Scientist: The target is a DNA-binding protein from Thermotogae: MIYRETDDILFVRLDNHEDFYESLQKVLVDTGTKSGIVINGIGMLRDFELGWFNIQCTRYEKKRYSMPHELLSLQGNIALKNGEIFIHLHASLAGPSNEAFGGHLFGGAVCNTAEIFILKTPGLSLKRGEGELFNPLI

The starting design is a 77-residue minibinder: GNPNLTPEELQKLRRKVAKLLNEAEEAAAQRGPGKARENEARIELLKQILEAIQRAMQGDATDADVELIEQAYRALQ

How does it sit?

Colleague: Mostly along its first helix. Binder K19 reaches the target's E130–N135 loop, N22 and E25 meet target R59 and its neighbours, and E26, A29 and Q30 cover a patch around target F86 and F106. All structures and binding outcomes here are computed, not measured.

Scientist: The first trial is E23D. What happens?

Colleague: Predicted binding is stronger. The shorter acid keeps its hydrogen bond to target N135 and adds a salt bridge to target K81, which probably offsets the like charge of nearby target E130. This becomes the working design.

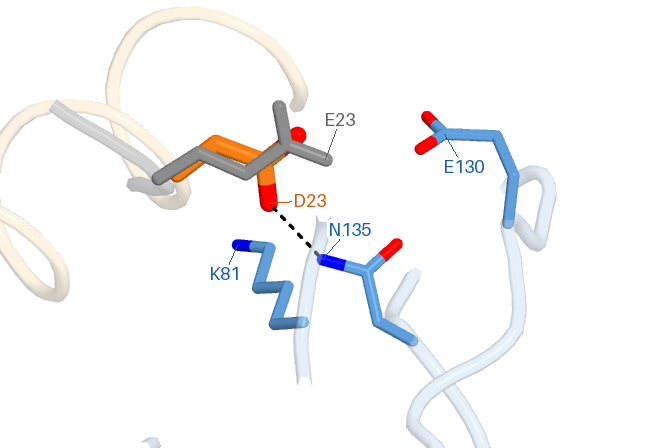
E23D beside target K81, E130 and N135, with the old side chain gray, the new one orange and target residues blue. Here and below, any dashes link polar atoms that lie close in one sampled model; the text follows the consensus of the predictions, so the two can differ.

Scientist: And K19I, L21Q, A29L and Q30F together?

Colleague: The modelled interaction gets much weaker, with no reliable pose. Losing K19's salt bridge to target E130 and Q30's hydrogen bonds could matter, but no single replacement can be blamed.

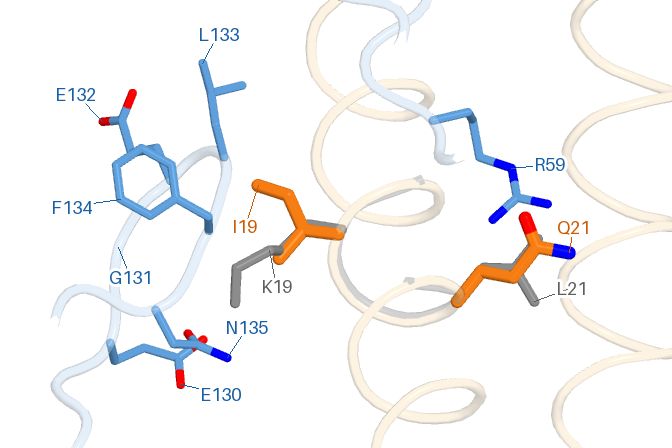
K19I and L21Q, overlaid on the earlier pose, near target R59 and E130–N135.

Scientist: What about K19N alone?

Colleague: Predicted binding is weaker. Lysine pairs with target E130, hydrogen-bonds to G131 and N135, and lies along E132–F134. Asparagine manages only a hydrogen bond to target E132's backbone, suggesting that length and positive charge both count.

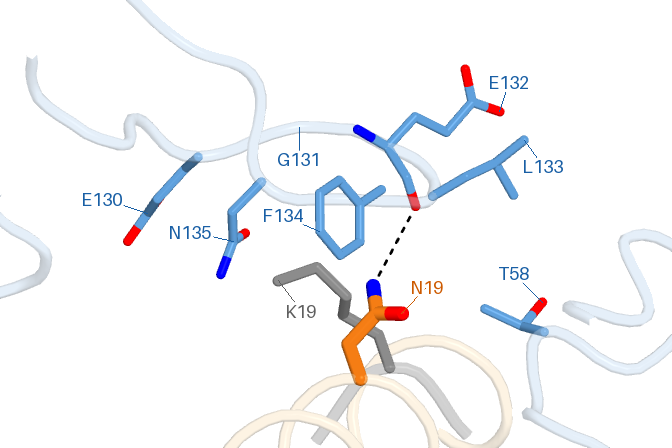
K19N beside the target's E130–N135 loop.

Scientist: How does Q30W fare?

Colleague: It weakens the modelled interaction. Tryptophan touches more of the target, including Y21, L28 and I85, and bonds to I85's backbone. But glutamine's hydrogen bonds to target Q25 and the I87 backbone disappear, and they seem worth more than extra bulk.

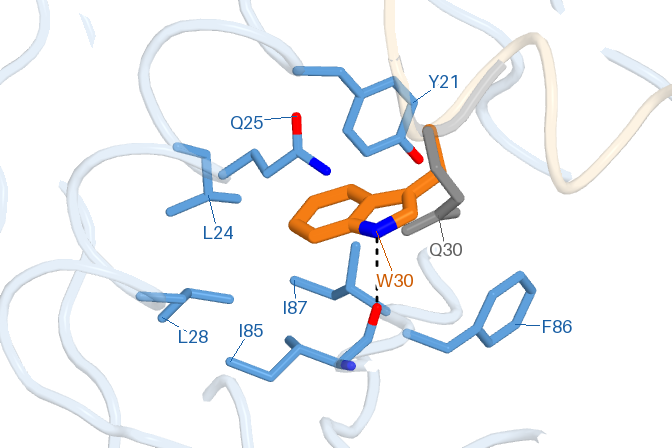
Q30W among target Y21, Q25, L28 and I85–I87.

Scientist: Take R15H, N22Y, D23G and E25Y.

Colleague: Predicted binding is far weaker, and the binder's placement becomes uncertain. The acids that paired with target K81, R59 and K62 are gone, and glycine can loosen a helix. Any of that might contribute.

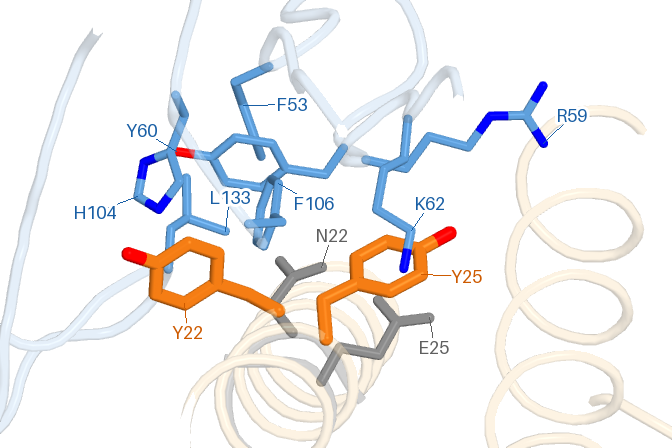
N22Y and E25Y near target F53, R59, Y60 and K62.

Scientist: What do D23K and E51Q do?

Colleague: The modelled interaction gets much weaker. Binder K23 pairs with target E130 but gives up K81 and N135, while binder K19 loses target F134 and N135. Position 51 has no lasting contact either way. Perhaps the new lysine disturbs its neighbour, though neither replacement is isolated.

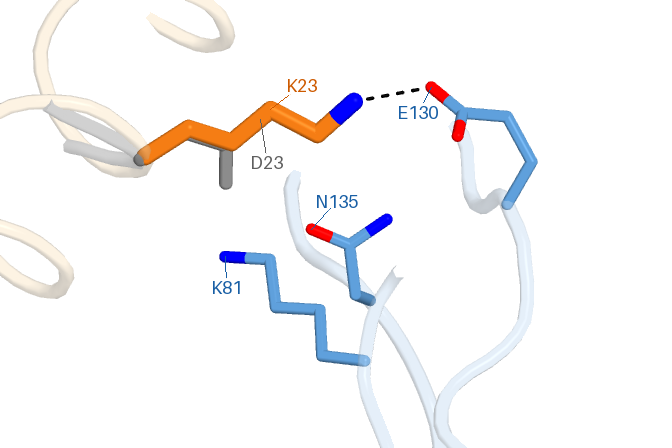
D23K with target K81, E130 and N135.

Scientist: And R15E with K19P?

Colleague: Much weaker predicted binding, without a trustworthy pose. Binder R15 only grazed target T58, so I suspect the proline, which removes lysine's loop contacts and tends to break helices.

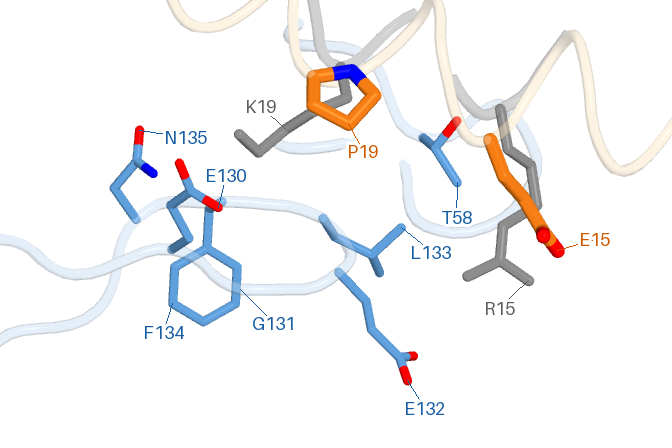
R15E and K19P near target T58 and E130–N135.

Scientist: What comes of R14D?

Colleague: The modelled interaction gets weaker. Arginine donates a hydrogen bond to target C57's backbone, which the short aspartate doesn't replace. Binder A18, L21 and N22 also lose contacts with target R59.

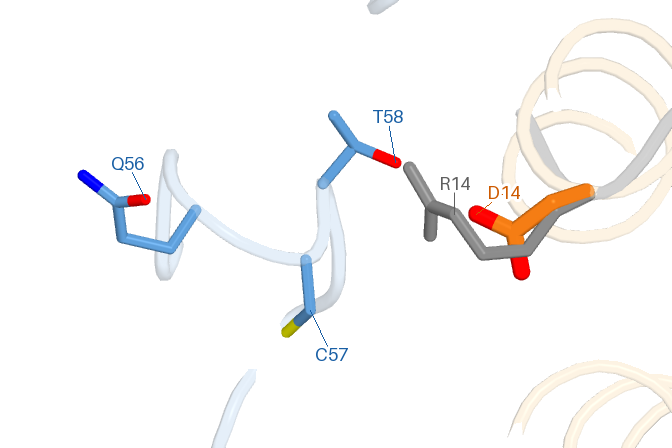
R14D beside target Q56, C57 and T58.

Scientist: Suppose A29W comes with Q30H.

Colleague: Predicted binding is far weaker. Binder A29 rested on target F106, whereas tryptophan lies against Y21 and I87. Histidine still touches target F86 but lacks glutamine's hydrogen bonds. The two rings may suit this patch poorly.

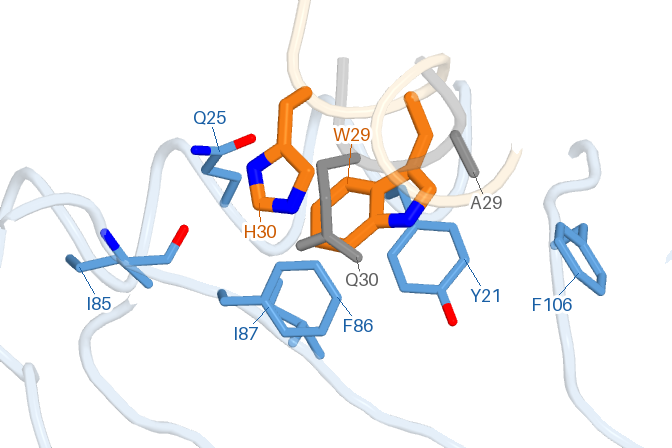
A29W and Q30H near target Y21, Q25, F86, I87 and F106.

Scientist: How about R15I and P33Q?

Colleague: The modelled interaction gets stronger. In the second helix, binder P33 simply rested on target D19. Glutamine, unlike proline, has a backbone NH, and its backbone now bonds to D19. It also bonds to target D47's backbone and lies against G107 and G108. Binder I15 only brushes the target, so Q33 is the likelier contributor, but both enter the working design.

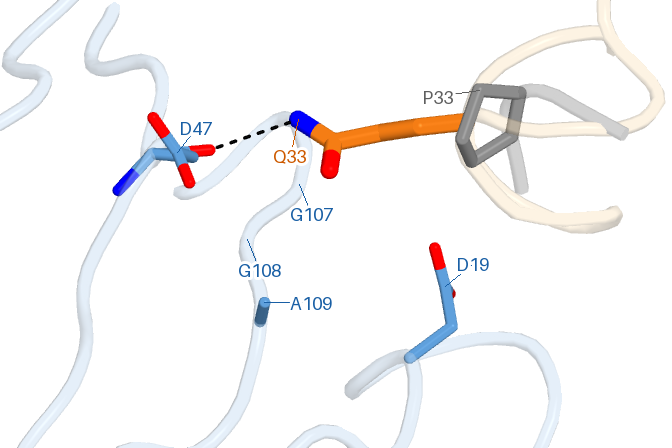
P33Q with target D19, D47 and G107–A109.

Scientist: What does R14Q give?

Colleague: Weaker predicted binding. Arginine was bonding to target T58 and the C57 backbone, while glutamine just skims T58. As with aspartate, binder A18 loses target R59, so arginine's reach may help seat this end of the helix.

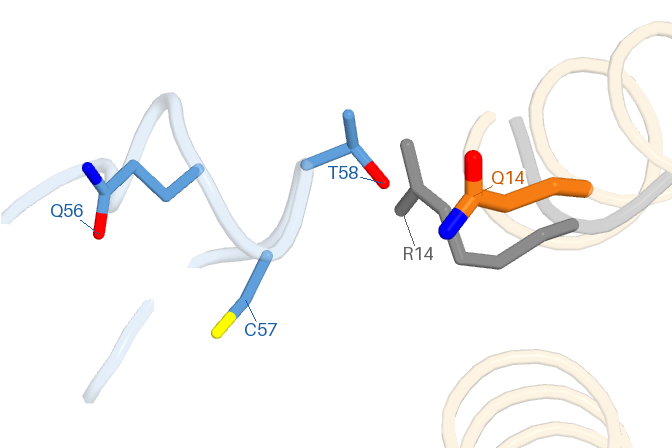
R14Q near target Q56, C57 and T58.

Scientist: And E25K with E26N?

Colleague: The modelled interaction is much weaker, and no dependable pose emerges. Lysine would put a positive charge where glutamate paired with target R59 and K62. Asparagine may also be too short to cover target Y60, F86 and F106 as binder E26 did.

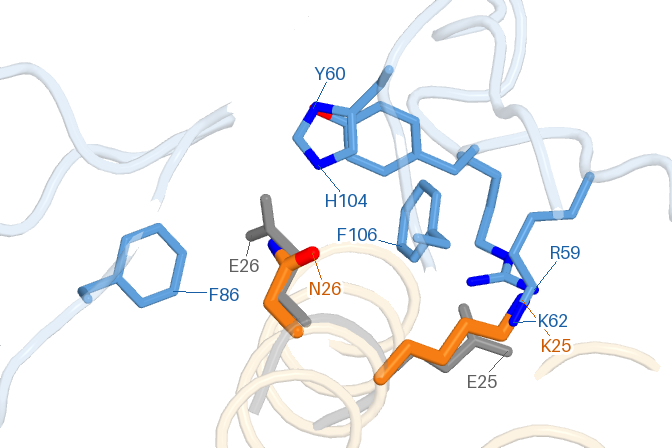
E25K and E26N, overlaid on the earlier pose, near target R59, K62, F86 and F106.

Scientist: What about E25H and A29L?

Colleague: Predicted binding is far weaker here too, with the pose unresolved. Histidine lacks the negative charge that suits target R59 and K62, and leucine might crowd target F106. Their effects can't be separated.

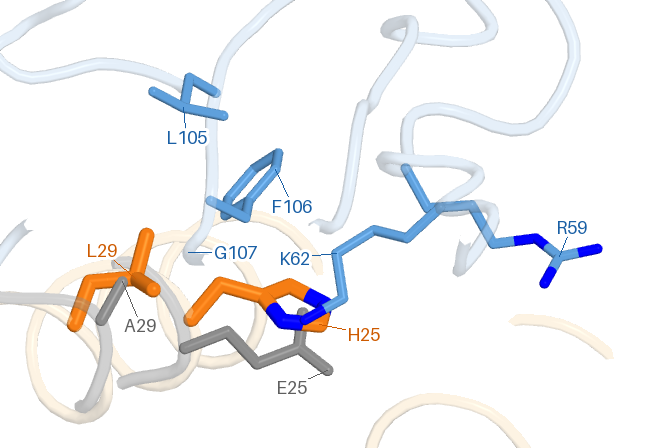
E25H and A29L near target R59, K62 and F106.

Scientist: Where do Q30I and Q33Y lead?

Colleague: To a weaker modelled interaction. Isoleucine leans on target Y21 and F86 but cannot replace the bonds to Q25 and I87. Tyrosine scarcely meets target D19, abandoning D47, G107 and G108. Lost hydrogen bonds are a plausible cause.

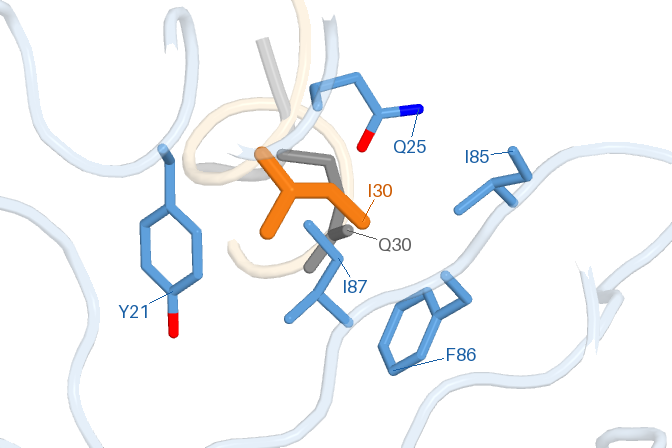
Q30I with target Y21, Q25, F86 and I87.

Scientist: And R14F with Q33L?

Colleague: Predicted binding is much weaker. Phenylalanine rests on target T58 without arginine's hydrogen bonds. Leucine keeps the backbone bond to target D19 but loses D47, G107 and G108, which suggests that glutamine's side chain matters too.

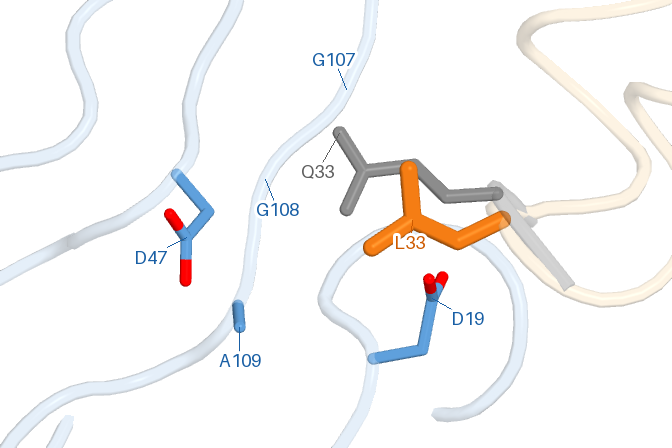
Q33L near target D19, D47 and G107–A109.

Scientist: What happens with N22I, R31K, E51D and Q54I?

Colleague: The modelled interaction gets stronger. Binder position 22 trades hydrogen bonds with target T58–Y60 for hydrophobic contact with F53, L133 and F134. From the second helix, D51 forms a salt bridge with target R59 and I54 settles against C57, where neither position had steady contact. Binder K31, like the arginine, hardly touches the target, and R14 shifts its bonding to target Q56's backbone. The credit can't be divided, and all four join the working design.

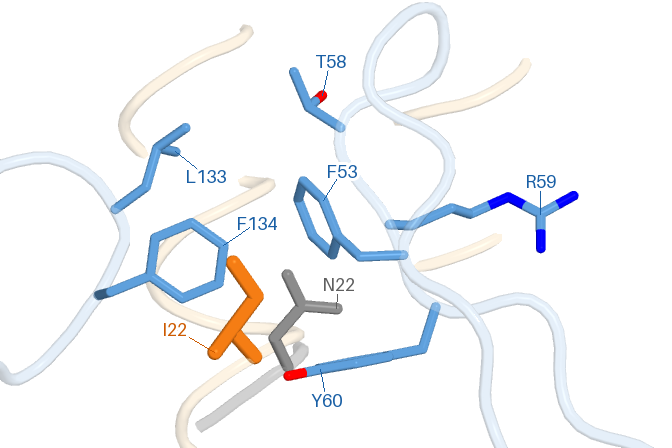
N22I among target F53, T58–Y60, L133 and F134.

Scientist: And A18L with G32A?

Colleague: Predicted binding is far weaker, with no convincing pose. Both original residues only graze the target, so contacts explain little. Leucine may not fit near target T58 and L133, or the binder's loop may need glycine's flexibility.

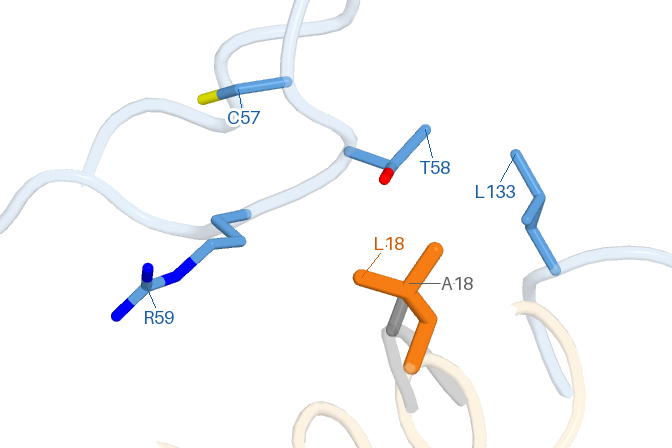
A18L near target C57–R59 and L133.

Scientist: Which design is best overall?

Colleague: The one carrying R15I, N22I, E23D, R31K, P33Q, E51D and Q54I. Its predicted binding is much stronger than the starting design's, and its modelled interface is confident.

Its sequence is: GNPNLTPEELQKLRIKVAKLLIDAEEAAAQKGQGKARENEARIELLKQILDAIIRAMQGDATDADVELIEQAYRALQ

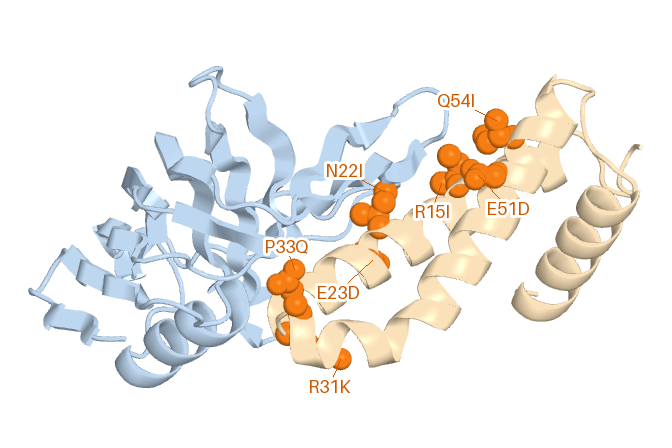
The final complex, target pale blue and binder pale orange, with side chains that differ from the start as orange spheres.

Scientist: So what does this target want from a binder?

Colleague: The predictions favor long, positive side chains at binder 14 and 19: arginine for the backbone around target Q56 and C57, and lysine for the E130 loop. They favor acids at binder 23, 25 and 51, facing target K81, K62 and R59, and glutamines at 30 and 33 to hydrogen-bond with the target's backbone. Isoleucine appears to suit binder 22, against target F53, L133 and F134, and 54, against C57, though the evidence for 22, 25, 33, 51 and 54 comes only from combined replacements.

They disfavor shortening R14 or K19 and trading Q30's hydrogen bonds for bulk. More tentatively, avoid positive charge at binder 23 or 25, proline within the first helix, and larger side chains at 18, 29 or 32.